Substitutions in a nanobody against a bacterial four helix bundle protein

The nanobody covers a mostly helical surface on its target, a four helix bundle protein from bacteria. Exposed hydrophobic side chains form a patch there, accompanied by lysines, arginines and a few acidic residues.

Target sequence: MPYQSFKELRVWKEARDLAIKLYKETADGRFSKDFGLRDQVRRSAVSVASNIAEGYERNSTKDFVRFLLVAKGSLSELRTQLEIAHGVGYIEKKAFNGLDDQCTKIGAMLTRLIKARSSHSPIHPFTDSPERERLPEERP

Starting nanobody sequence: EVQLVESGGGLVQPGRSLTLSCAASGFTISSYVMGWYRQAPGKQRELVAAIVKSYIFYADSVKGRFTISRDNAKNSIYLQMNSLRPEDTALYYCAAFSFTSSADYWGQGTQVTVSS

Folding the sequences together gives this model.
């Protein structure tokens, strides 16, 4: 059994914490009553963490990069949704700035991972499944 | 049947521009990670640009010079390549990756040659 899991990744921990915070931020007040935007925010936030985890558990560099790209896409949607939530008054400016700063940090870590893995094409056949190489962990 | 068909490659002088097109059939591009890859002679294939949902990625070597775009109505992506350099000479591939599976689709490639 491998010693490492996606739970050791700093970027995953940050994405998990952001998703938890957004569940709390959307649980009360007028935001909680806007079911459409609330559900979109929650779904986008979970998707960031989920795709990091899914990509890490795959056996190939190509799969990891593709899931990281999906995570970046979900993060971009989340940032847009938070701008809208702030603009309509659901999130006050200080809270919004904190959330957007977290998104920026996660985005930078994802971009760094994508770049580090994108300059090497997979050489292994996709049937090599036993273990993933350890990935360097980036901290802001 | 899934197909990705690239077009728009050619021979151009340094500093000039080209637009690559990739028409997709057999699937809806909005449900995929769409990307442009390139492979120069003797080098490994590298990701140049990708578009997924509202996110756009560029390799550092092309950022500011290349622009990826998507037209969902035509089920196509494009790569506008400005200020071309000899180092951009490569076979350019369009690629599509599923959000949920390891299935990937590749075009046949279109050659871009930048030389005096």
């Amino acid at each position: 059994m491998p010693y490492q899991s996606f739970k050791e990744l700093r970027v995953w921990k940050e994405a998990r914490d952001l998703a938890i915070k957004l569940y709390k931020e959307t649980a009360d007040g007028r935001f909680s009553k806007d079911f459409g935007l609330r559900d979109q925010v929650r779904r986008s936030a979970v998707s960031v963490a989920s795709n990091i985890a899914e990509g890490y558990e795959r056996n190939s560099t190509k799969d990891f990069v593709r899931f990281l790209l999906v995570a970046k896409g979900s993060l971009s949607e989340l940032r847009t949704q938070l701008e809208i939530a702030h603009g309509v008054g659901y999130i006050e400016k200080k809270a919004f700035n904190g959330l957007d700063d977290q998104c920026t940090k996660i985005g930078a870590m994802l971009t760094r991972l994508i770049k580090a893995r994108s300059s090497h094409s997979p050489i292994h056949p996709f049937t090599d499944s036993p273990e993933r190489e350890r990935l360097p962990e980036e901290r802001p | 049947e899934v197909q990705l068909v690239e077009s728009g490659g050619g021979l151009v002088q340094p500093g000039r521009s080209l637009t690559l097109s990739c028409a997709a059939s057999g699937f809806t591009i909005s449900s995929y990670v769409m990307g442009w890859y390139r492979q120069a002679p003797g080098k490994q294939r590298e990701l140049v640009a990708a578009i997924v949902k509202s996110y756009i990625f560029y390799a550092d070597s092309v950022k500011g010079r290349f622009t990826i775009s998507r037209d969902n109505a035509k089920n196509s992506i494009y790569l506008q390549m400005n200020s071309l350099r000899p180092e951009d000479t490569a076979l350019y591939y369009c690629a599509a990756f599923s959000f949920t599976s390891s299935a990937d689709y590749w075009g046949q490639g279109t050659q871009v040659t930048v030389s005096s």

Every binding outcome here is computed from a predicted structure, and nothing is measured. In the starting model, the binder's V33 (CDR1) and A50, V52 and F57 (CDR2) gather around target L69. Binder K53 lies against target G73 and E77, while CDR3 meets target K62, R66 and V70. Each variant is made from the best design so far, and all substitutions are in the binder.

1. As I read the prediction, F57D+F97L+F99Y is a loss for binding. In the starting design, binder F57 rests on target L69, I114 and K115, while F97 and F99 in CDR3 cover target R66 and V70, respectively. The variant cannot be placed reliably. An aspartate would be costly to bury among hydrophobic groups, but the three effects cannot be separated.

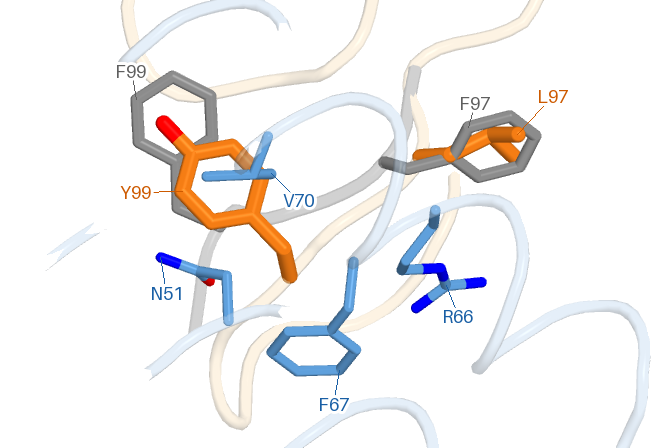
F99Y and F97L laid onto the earlier pose, with old side chains in gray, new ones in orange, and target N51, R66, F67 and V70 in blue. These views use one predicted model apiece and draw its polar contacts as dashes; only those that persist from model to model count as bonds in the text.

2. Next to the starting design, the F57N+S101N+S102G variant is predicted to bind the target worse. Binder F57 again gives way to a small polar residue. The two CDR3 serines it also replaces form backbone hydrogen bonds to target R66, which other residues could in principle preserve. With no dependable pose, losing the ring and disturbing the loop are both plausible causes.

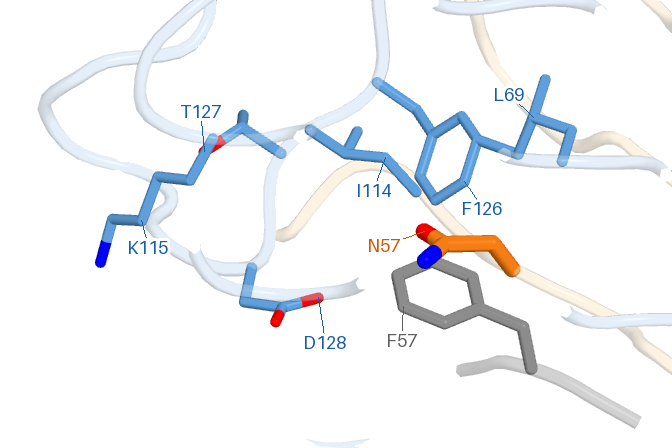
F57N beside target L69, I114 and K115.

3. For this binder, V33Y is expected to hinder binding. The compact CDR1 valine sits against target L69, and the tyrosine version finds no convincing fit. Several binder side chains share that leucine, so there may be too little room for a ring.

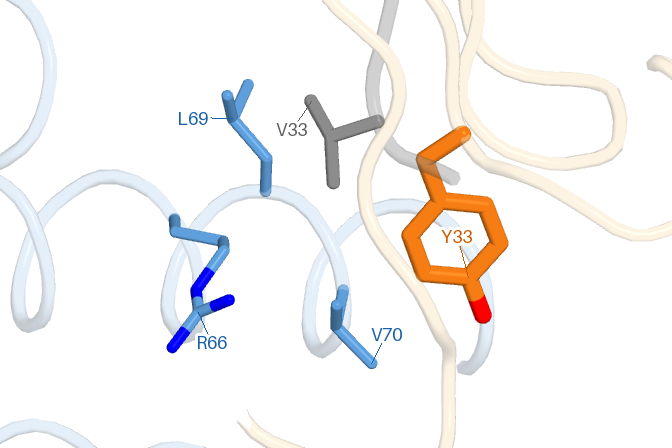
V33Y near target R66, L69 and V70.

4. Variant K53R+F57Y is modelled as likely looser than the starting design. Binder K53 lies across target G73 and E77 and hydrogen-bonds to target S74. Arginine keeps the charge but has a broader tip, and tyrosine adds a hydroxyl to the ring facing target I114. Either could upset a close fit, although the new contacts are uncertain.

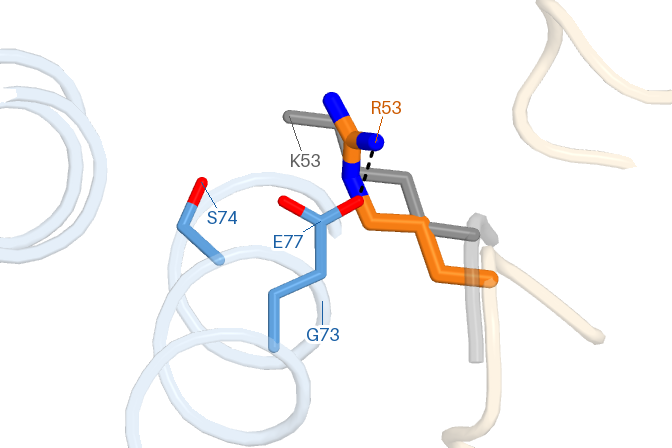
K53R with target G73, S74 and E77.

5. On my reading of the model, S54I+Y58E+F97W is a setback for binding. In CDR2, S54 only grazes target G73, S76 and E77, and Y58 has no lasting partner. Binder F97 leans on target R66. The variant's placement is unresolved, so crowding by isoleucine or tryptophan is only a guess.

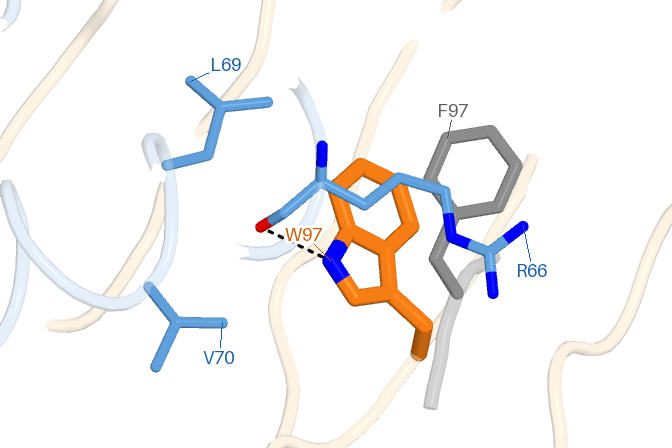
F97W alongside target R66, L69 and V70.

6. Compared with the starting design, Y58N+D104E is predicted to bind better. Binder position 58 makes no consistent contact before or after. In CDR3, D104 forms salt bridges with target K62 and R66, whereas the longer E104 holds neither steadily in this model. The contacts therefore do not explain the gain. Both substitutions are carried forward.

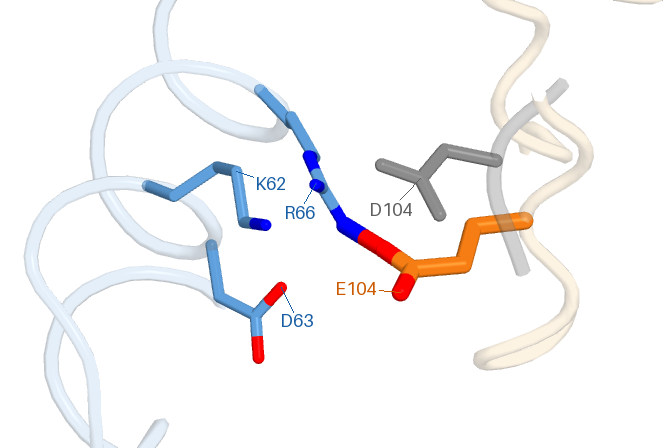
D104E with target K62, D63 and R66.

7. V52K is expected to hinder binding severely. The CDR2 valine meets target L69, and the lysine variant has no trustworthy pose. A long, charged side chain probably suits this spot poorly, since it would need extra space and have to shed water beside a leucine.

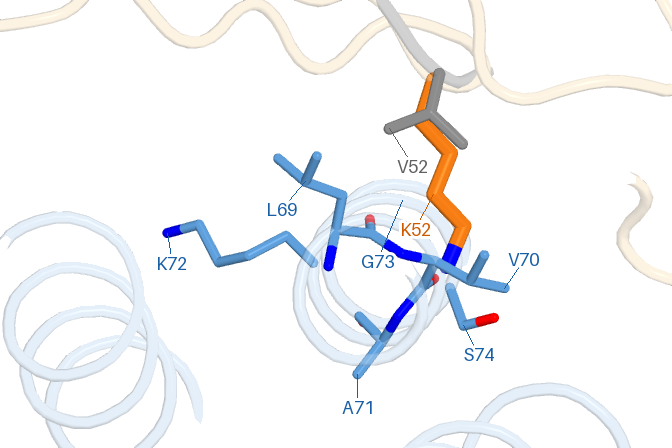
V52K laid onto the earlier pose, beside target L69 through S74.

8. The prediction for V33A+V52L is a binder likely far looser than the best design so far. Both valines touch target L69, and the model cannot settle where their replacements go. Shrinking one and enlarging the other keeps both hydrophobic, which suggests that shape matters here as well as greasiness.

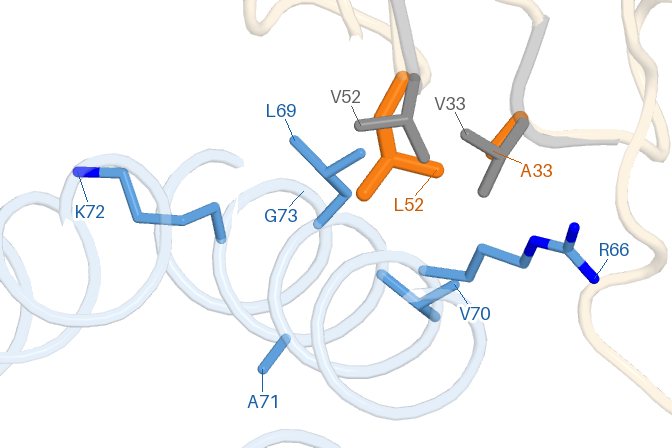
V52L and V33A laid onto the earlier pose, near target R66, L69, V70 and G73.

9. As I see it, S101G is a predicted gain for binding. By this stage binder S101 only brushes target R58. Glycine brushes target R58 and F67, and the neighbouring binder T100 gains a backbone hydrogen bond to that arginine. Glycine permits backbone angles that serine disfavors, so it may let CDR3 settle into this bond. S101G is kept.

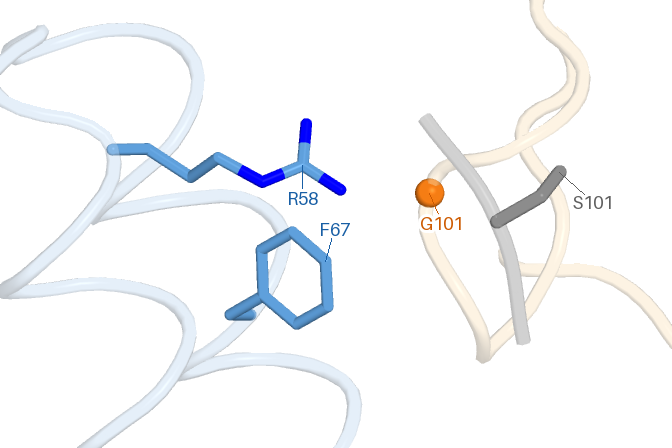
S101G near target R58 and F67.

10. Next to the best design so far, F97L+A103N+E104D binds better in the prediction. Binder L97 rests on target R66 as phenylalanine does, N103 adds a light touch where alanine has none, and S98 gains a backbone hydrogen bond to the same arginine. Binder E104 bridges target K62 and R66 in the preceding design, and D104 retains both bridges, though near the like charge of target D63. CDR3 may now fit the arginine more closely, but no single substitution can take the credit. All three are carried forward.

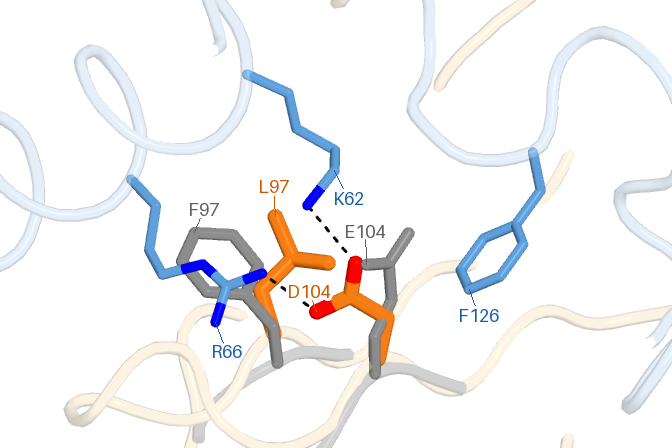
E104D and F97L with target K62, R66 and F126, the old binder laid onto the new pose.

11. For this binder, T100S+G101E+Y105W is computed to hinder binding greatly. Beforehand, binder T100 bonds through its backbone to target R58, G101 skims target R58, R66 and F67, and Y105 has no regular contact. No reliable pose emerges afterward. Glutamate might seem suited to the arginines, but losing glycine's flexibility could outweigh that attraction, and the other substitutions may contribute.

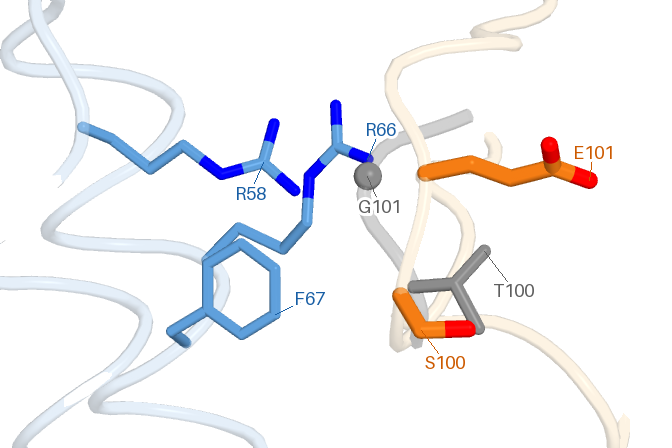
G101E and T100S laid onto the earlier pose, by target R58, R66 and F67.

12. Variant K53G is modelled as likely much looser than the best design so far. The CDR2 lysine covers target G73 and E77, hydrogen-bonds to target S74 and now also forms a salt bridge with that glutamate. Glycine keeps none of these contacts, and the binder shifts. Because this substitution comes alone, it points to the lysine as an anchor.

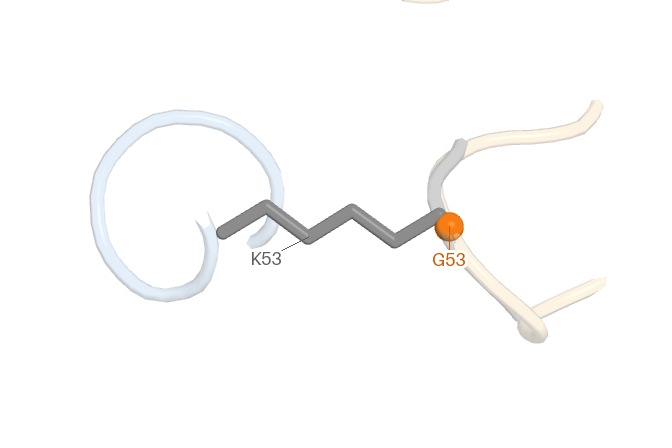
K53G with the old binder laid onto the new pose and no target residue near enough to draw.

13. I read S98E+T100F+Y105N as a large predicted loss for binding. Binder E98 preserves the backbone bond to target R66, and position 105 still has no stable partner. Binder F100, however, loses threonine's backbone bond to target R58 and only grazes target N51. That lost bond is a plausible cause, though T100F is not tested alone.

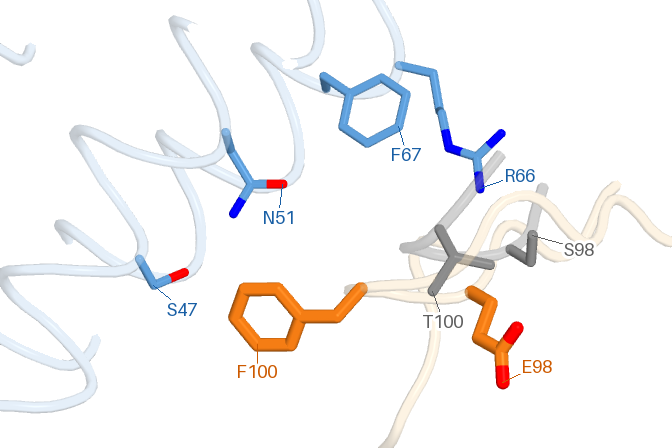
T100F and S98E near target S47, N51, R66 and F67.

14. Against the best design so far, S98D+D104Y is predicted to bind far worse. Tyrosine cannot form the salt bridges that binder D104 makes with target K62 and R66. An aspartate replacing binder S98, whose backbone bonds to that arginine, apparently does not compensate. The charge may need a precise location, but the pose is too uncertain to tell.

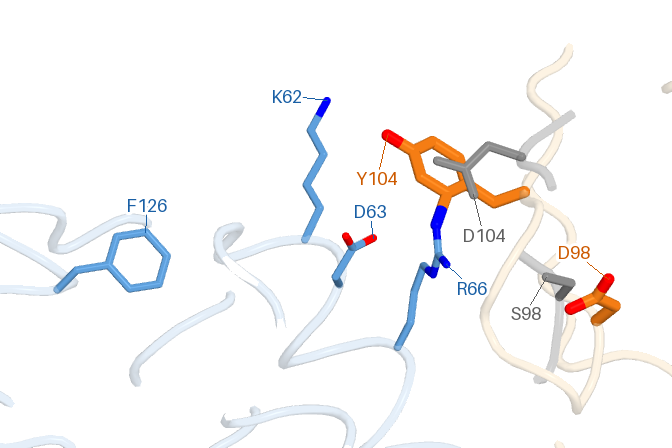
D104Y and S98D with target K62, D63, R66 and F126.

15. V52Y is expected to hinder binding sharply. Where the binder's valine meets target L69, tyrosine lies on target V70 and G73, and the whole binder moves. Binder F99 picks up target F67, but three links disappear: binder K53 to target S74, binder T100 to target R58, and binder D104 to target K62. The bulky ring seems to push both loops out of register.

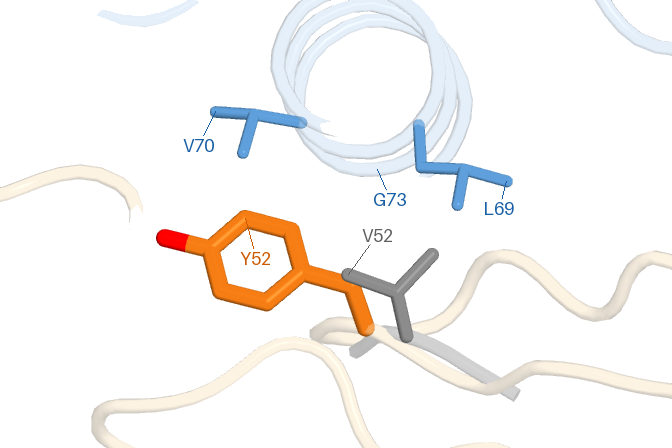
V52Y beside target L69, V70 and G73.

16. The computed outcome for K53G+N58Y+N103R is a binder likely far looser than the best design so far. The lysine that holds target S74 and E77 is removed again. Beforehand, binder N58 has no persistent contact and N103 scarcely reaches target R66. The variant cannot be positioned with confidence, but K53G could account for the loss, given its effect alone.

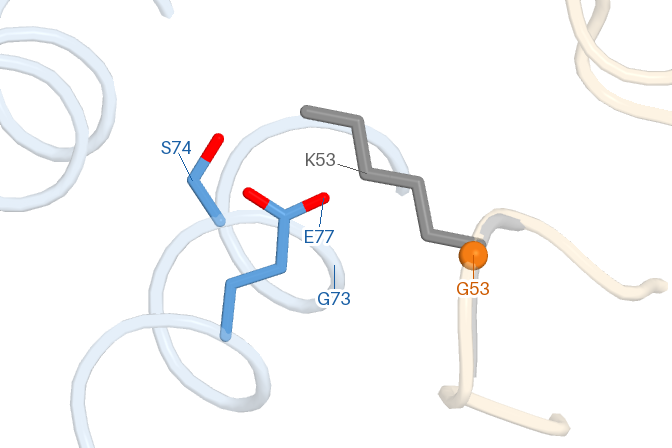
K53G with target G73, S74 and E77.

The best design overall is variant 10, which differs from the start by Y58N+F97L+S101G+A103N, with position 104 back at aspartate. It is predicted to bind far better than the start, and its modelled interface is moderately confident.

Final sequence: EVQLVESGGGLVQPGRSLTLSCAASGFTISSYVMGWYRQAPGKQRELVAAIVKSYIFNADSVKGRFTISRDNAKNSIYLQMNSLRPEDTALYYCAALSFTGSNDYWGQGTQVTVSS

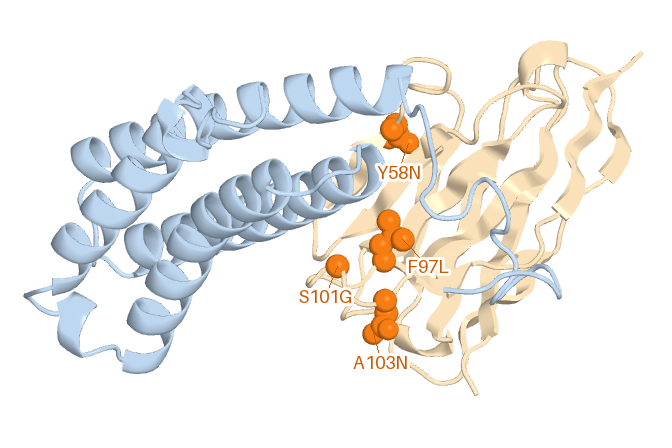
The whole final complex, with the target in pale blue, the binder in pale orange and side chains that differ from the start as orange spheres.

The predictions favor a closely fitted hydrophobic cluster around target L69: small side chains at binder positions 33, 50 and 52, with the rings of Y55 and F57 alongside. They also favor lysine at binder 53 for target S74 and E77, and an acid at binder 104 for target K62 and R66. Binder D60 pairs with target K115, though it is never varied, and neither are A50 and Y55.

In CDR3, the favored arrangement has L97 against target R66, F99 on target V70, and glycine at 101, with the backbones of S98 and T100 bonding to target R66 and R58, respectively. The predictions argue against bulk at binder 33, bulk or charge at 52, and removing the lysine at 53. Less directly, since those substitutions come in groups, they also discourage polar replacements at 57 and giving up T100 or the acid at 104.